The target is a DUF3347 domain-containing protein from Verrucomicrobiales, and the sequence used may be a single domain of it. The site consists mostly of loops, with a little helix and strand at its edges.

Target: MKNTTLVNTVSLAIFGFSMAVMPLHAAEHNHASHSKIEAHADHMLEGYNVVASALYKDDLATAKKAAAGIVKHDKKSSLAAPAKELSNAKTIAEARKSFNALSAAAIKIAETEKGYKVAHCPMANGNKGGDWLQKNSDKTVNNPYFGAMMAHCGSFKK

Starting binder, a three-helix minibinder of 63 residues: MIVMSDEEFYEMLKDGMKEPFEALMAKLRKAVEESGGEYEIDEEFYKESDALIEEWLERKRRR

All structures and changes in binding described here are computed predictions rather than measurements. Residues numbered above 63 belong to the target, and all others to the binder. Each variant is built on the current lead, initially the starting binder, and compared with it.

Q: Is the variant with I2→V, Y10→A and E38→Q a predicted improvement or a regression in binding?

A: A regression. The binder cannot be placed reliably, so its new contacts are unknown. In the lead, I2 makes a backbone hydrogen bond to target N127, E38 touches K158, and Y10 in helix 1 rests on F146 and M149. Losing that ring is a plausible cause, though not an isolated one.

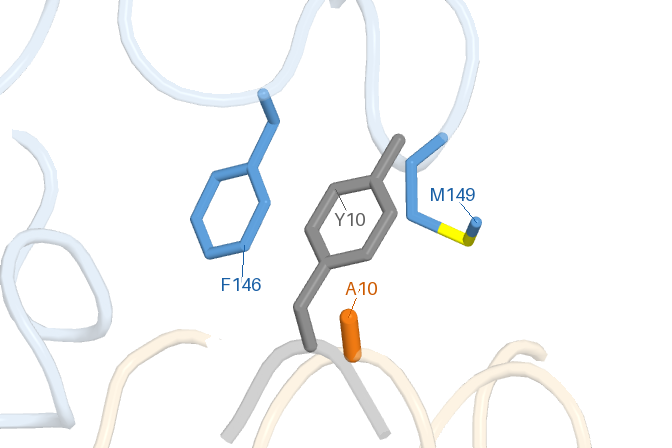
Y10→A beside target F146 and M149, with the old side chain gray, the new one orange and target residues blue. Only one of the repeated predictions is pictured each time, with dashes for its possible hydrogen bonds; the description keeps to bonds found in a majority of the models.

Q: How does combining D6→T, M25→Y and F45→I look for binding?

A: Poor; predicted binding deteriorates. In helix 2, M25 lies across target P122, M123, C153 and G154, whereas tyrosine shifts to H152 and C153. In helix 3, I45 only grazes P122, and T6 leaves N125 and G126 for A93. Thinner nonpolar cover around P122 may be the cost.

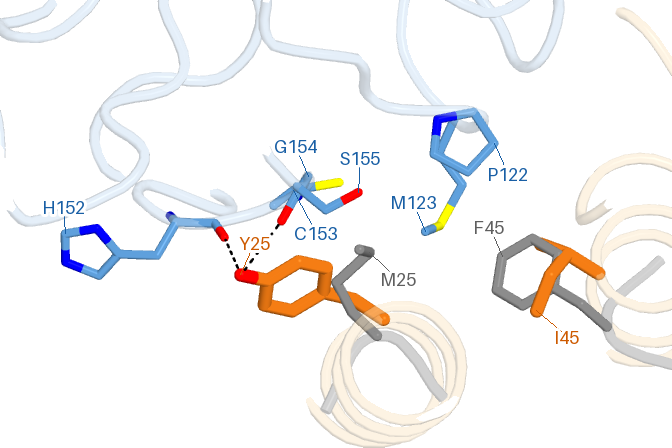
M25→Y and F45→I with target P122, M123 and H152 through S155.

Q: Does binding survive G37→Q intact?

A: Yes, it is predicted to stay about the same. This loop glycine only brushes target F156 and K158, and glutamine finds no lasting partner. The lead keeps G37.

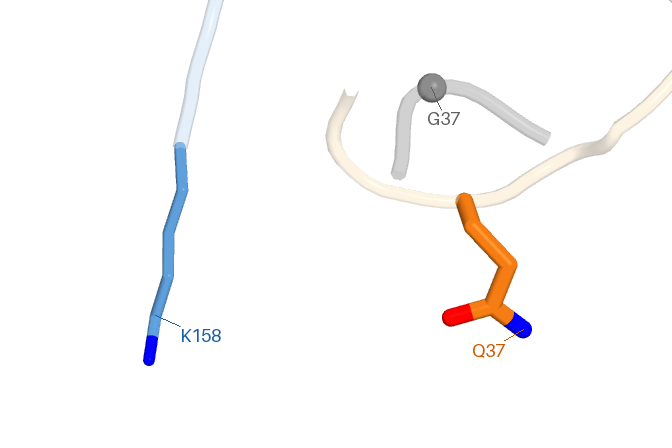
G37→Q near target K158.

Q: Should I expect D50→A to leave binding intact, or change it?

A: Expect it to remain essentially intact. Neither residue at this helix 3 position holds on to the target, so the charge appears dispensable. The replacement is not adopted.

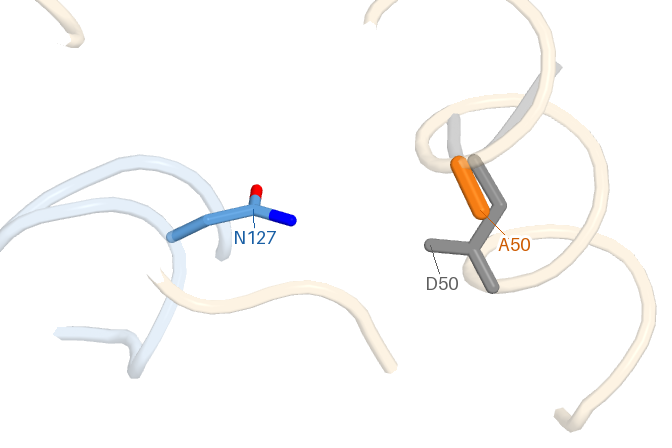
D50→A near target N127.

Q: Does L28→Y make this a weaker binder?

A: No, a far stronger one by prediction, and it becomes the current lead. Both side chains sit against target P122 from helix 2, but aromatic rings stack particularly well on proline. Elsewhere, L13 and F45 now reach M123 and D42 hydrogen-bonds to H120, while binder residues 2 to 4 lose their contacts. Tyrosine may seat the helices better around P122 and M123.

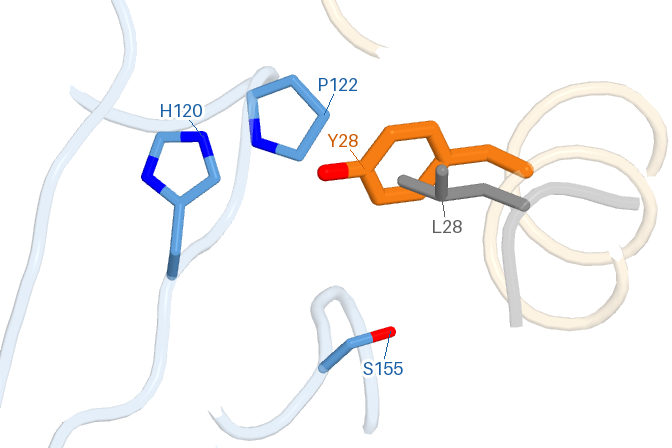
L28→Y with target H120, P122 and S155.

Q: Does pairing M1→Q with M25→K do anything to binding at all?

A: Yes, it is predicted to weaken it greatly. K25 keeps target M123 and C153 but gives up P122 and G154, and the D42 bond to H120 disappears. Q1 trades contact with K128 for a hydrogen bond to the N127 backbone. A charge on a largely nonpolar patch is the likelier problem.

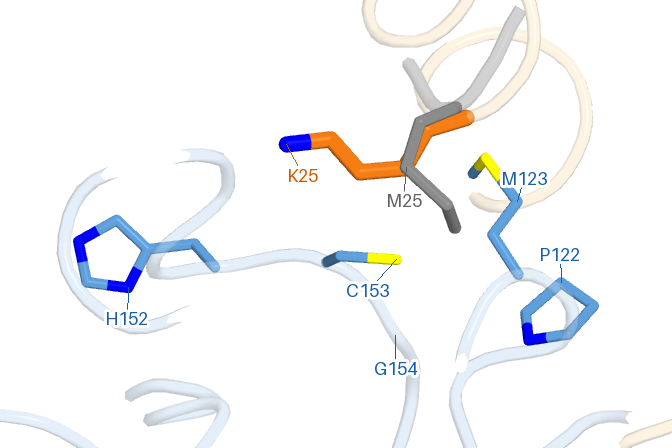
M25→K with target P122, M123, H152, C153 and G154.

Q: Is the variant with M4→I, D6→S and D42→F a modelled improvement or a regression?

A: A regression. Position 4 stays marginal, and S6 keeps the hydrogen bond to target G126 while leaving K97 and N125. F42 lies against H120 and P122 but cannot supply aspartate's hydrogen bond. Y28 also loses P122, perhaps because the new ring competes for it.

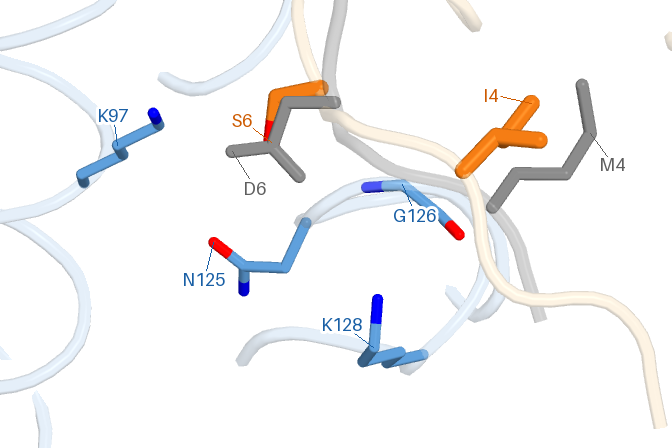
D6→S and M4→I with target K97, N125, G126 and K128.

Q: How do K18→T, Y28→W and G36→K look together?

A: Very poor; computed binding falls sharply. W28 extends beyond target P122 to H120, G154 and S155, and K36 makes a backbone hydrogen bond to K158. However, the shorter T18 hardly reaches M149, and the L13–M123, E22–M150 and D42–H120 contacts vanish. Tryptophan may be too bulky for the fit tyrosine allows, though the blame could be shared.

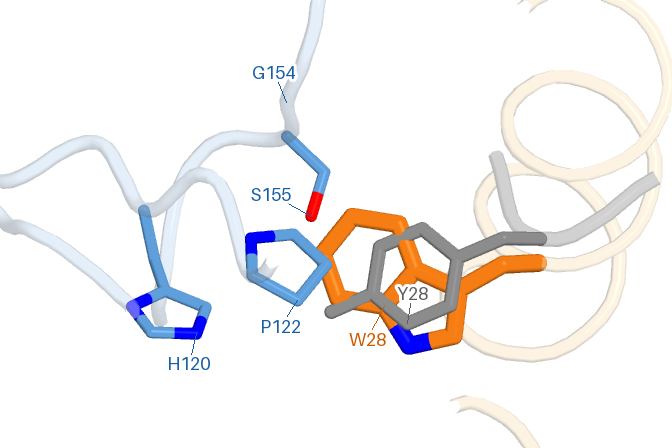
Y28→W with target H120, P122, G154 and S155.

Q: Does binding survive M25→I and D42→P intact?

A: No, it weakens greatly in the prediction. I25 retains target P122, M123 and C153 but misses G154. P42 abandons H120, and Y28 comes off P122. Branched isoleucine may fit less well than flexible methionine, and proline may disturb helix 3.

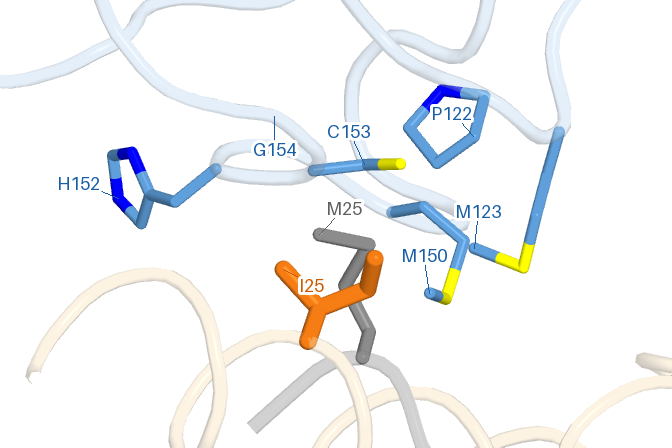
M25→I with target P122, M123, M150 and H152 through G154.

Q: Should I expect E19→A to leave binding intact, or change it?

A: Expect little change. This helix 2 position has no stable contact with the target as either residue. Some peripheral contacts rearrange, to no apparent net effect, and the lead keeps E19.

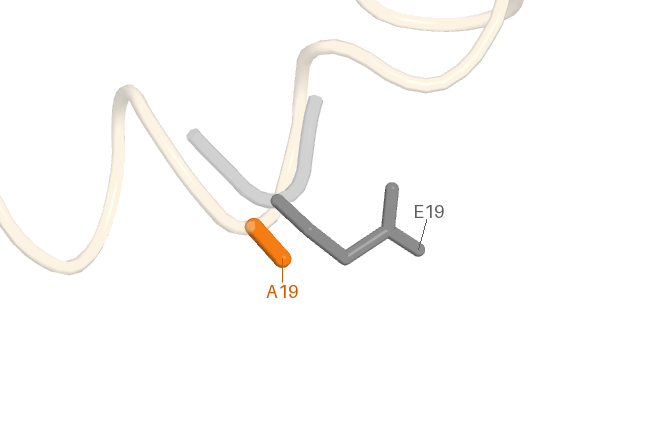
E19→A, with no target residue close enough to draw.

Q: Do D6→S, Y10→F and R29→Q make this a weaker binder?

A: No, a stronger one in the model, and all three enter the current lead. F10 still rests on target F146 and M149, a nonpolar surface that should have little use for a hydroxyl. Q29 keeps arginine's hydrogen bonds to the H152 and G154 backbone without its charge. S6 retains the bond to G126 but leaves K97 and N125, while E7 gains A93. The contacts change too little to explain the gain or credit any one replacement.

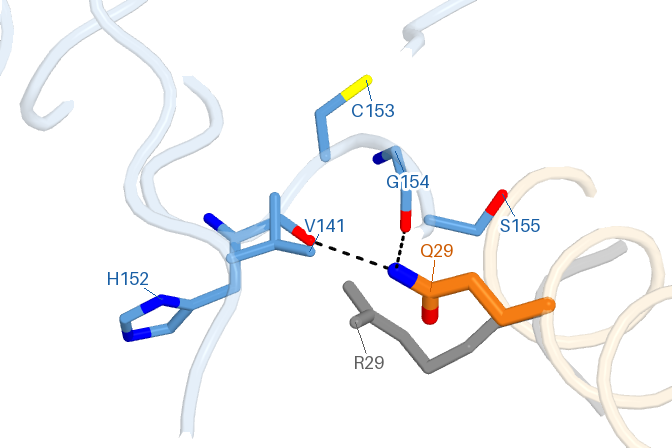
R29→Q with target V141 and H152 through S155.

Q: Does combining M1→F with I53→D do anything to binding at all?

A: Yes, predicted binding becomes much weaker. M1 only skims target N127 and K128, and F1 drifts clear. D53 gains a hydrogen bond to N127, but Y46 loses that residue, and the M4–G126 and D42–H120 bonds break. The new bond may not repay the cost of bringing a charge into the interface.

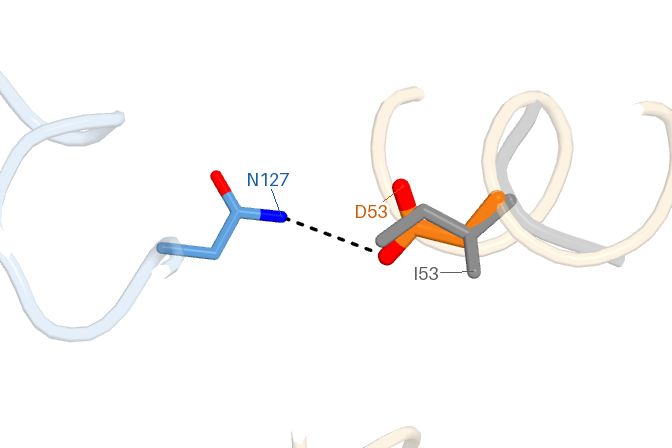
I53→D beside target N127.

Q: Is the variant with F9→W and F45→L a predicted improvement or a regression?

A: A regression. W9 in helix 1 touches the same target residues as phenylalanine: M123, G126, N127 and F146. L45 loses P122 and M123, and the D42–H120 and Y46–P122 hydrogen bonds go too. Leucine probably lacks the ring's reach, although crowding by tryptophan cannot be excluded.

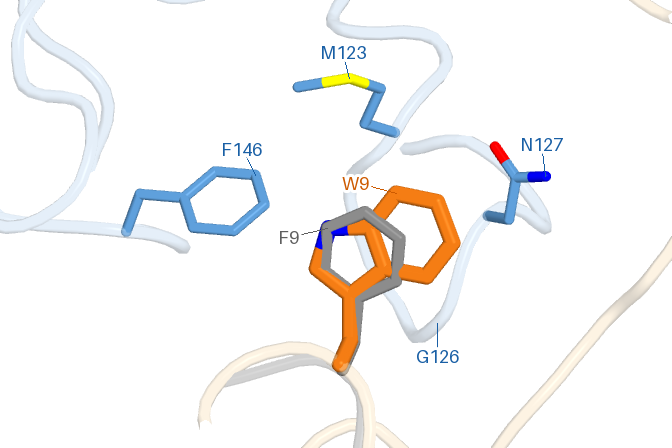
F9→W with target M123, G126, N127 and F146.

Q: How does the combination of E7→W, K14→I and F45→V look for binding?

A: Poor; it is predicted to deteriorate. W7 forfeits both the salt bridge to target K97 and contact with A93. I14 still touches M149, while the small V45 keeps P122 but loses M123. Either the lost charge pair or the reduced nonpolar cover could be responsible.

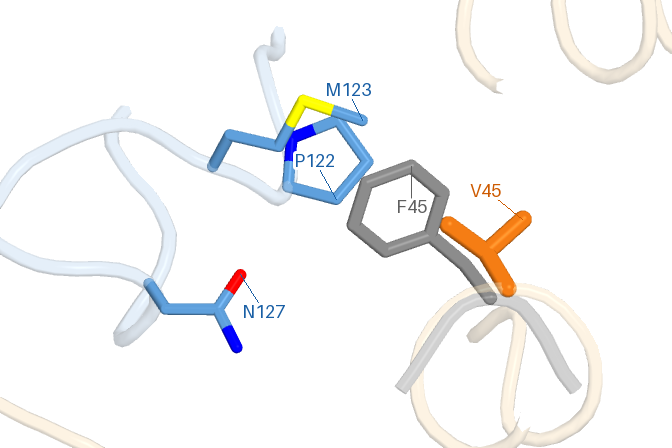
F45→V with target P122, M123 and N127.

Q: Does binding survive F21→M and G37→Y intact?

A: Yes, and it is predicted to improve, so both join the current lead. G37 scarcely touches target K158, whereas Y37 reaches from its loop to H120 and K157, offering a broad ring to the histidine and the lysine's carbon chain. M21 in helix 2 touches M123 less than phenylalanine does, and Y46 loses hydrogen bonds to K128 and G129. The tyrosine seems the likelier source of the gain, but it is not tested alone.

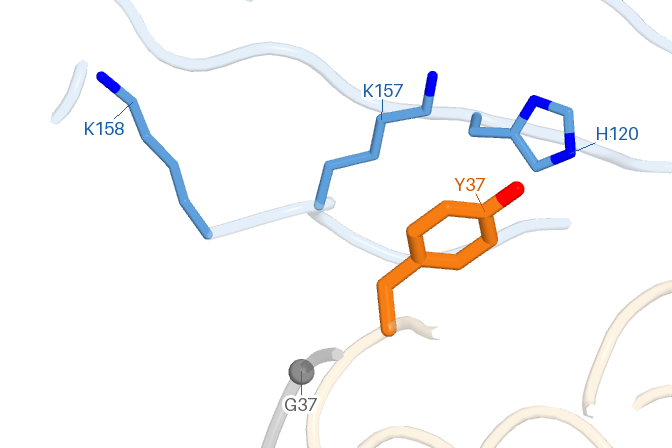
G37→Y with target H120, K157 and K158.

Q: Should I expect M25→F with I53→V to leave binding intact, or change it?

A: Expect a large change for the worse. F25 keeps target P122, M123 and C153 and even adds G154, while V53 loses a faint contact with N127 and the binder's N-terminal contacts rearrange. These shifts do not explain so large a drop; a rigid ring may simply fit less comfortably than methionine.

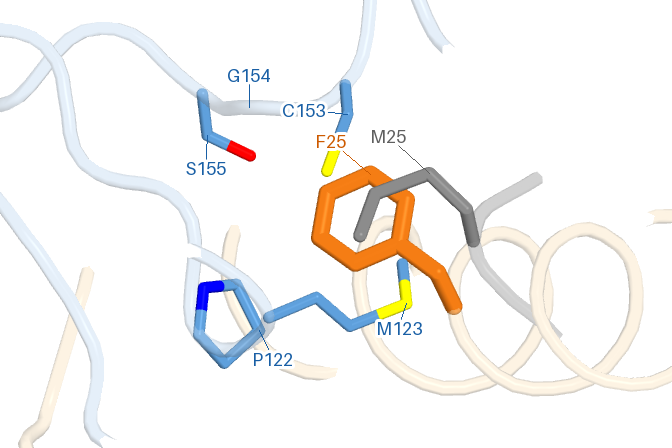
M25→F with target P122, M123, C153, G154 and S155.

The best design overall carries D6→S, Y10→F, F21→M, L28→Y, R29→Q and G37→Y. It has a confidently modelled interface and is predicted to bind far better than the starting binder.

Final binder: MIVMSSEEFFEMLKDGMKEPMEALMAKYQKAVEESGYEYEIDEEFYKESDALIEEWLERKRRR

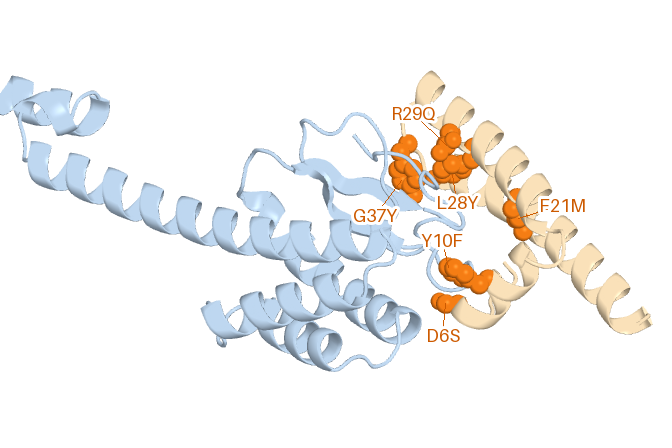
The final complex, with the target pale blue, the binder pale orange and side chains that differ from the start as orange spheres.

The predictions favor close nonpolar cover of target P122 and M123, using tyrosine at binder position 28, methionine at 25 and phenylalanine at 45. Only the tyrosine's benefit is shown in isolation, but every variant replacing M25 or F45 fares worse. The neighboring surface of target F146, M149 and M150 is served by rings at 9 and 10, leucine at 13 and long side chains at 14, 18 and 22.

Around this core, the predictions favor hydrogen-bonding side chains: Q29 for the target's H152 and G154 backbone, D42 for H120, Y46 for the P122 backbone and S49 for N127. A tyrosine at 37 appears to extend the interface usefully toward H120 and K157. Positions 19 and 50 tolerate alanine, and the binder's N-terminal contacts come and go without tracking the outcome.

Judging from variants that combine replacements, the things to avoid are charge, branching or rings at 25, smaller side chains at 45, tryptophan at 28, alanine at 10, aspartate at 53 and removal of D42. An added contact does not by itself improve predicted binding, especially when the fit around target H120, P122 and M123 is disturbed.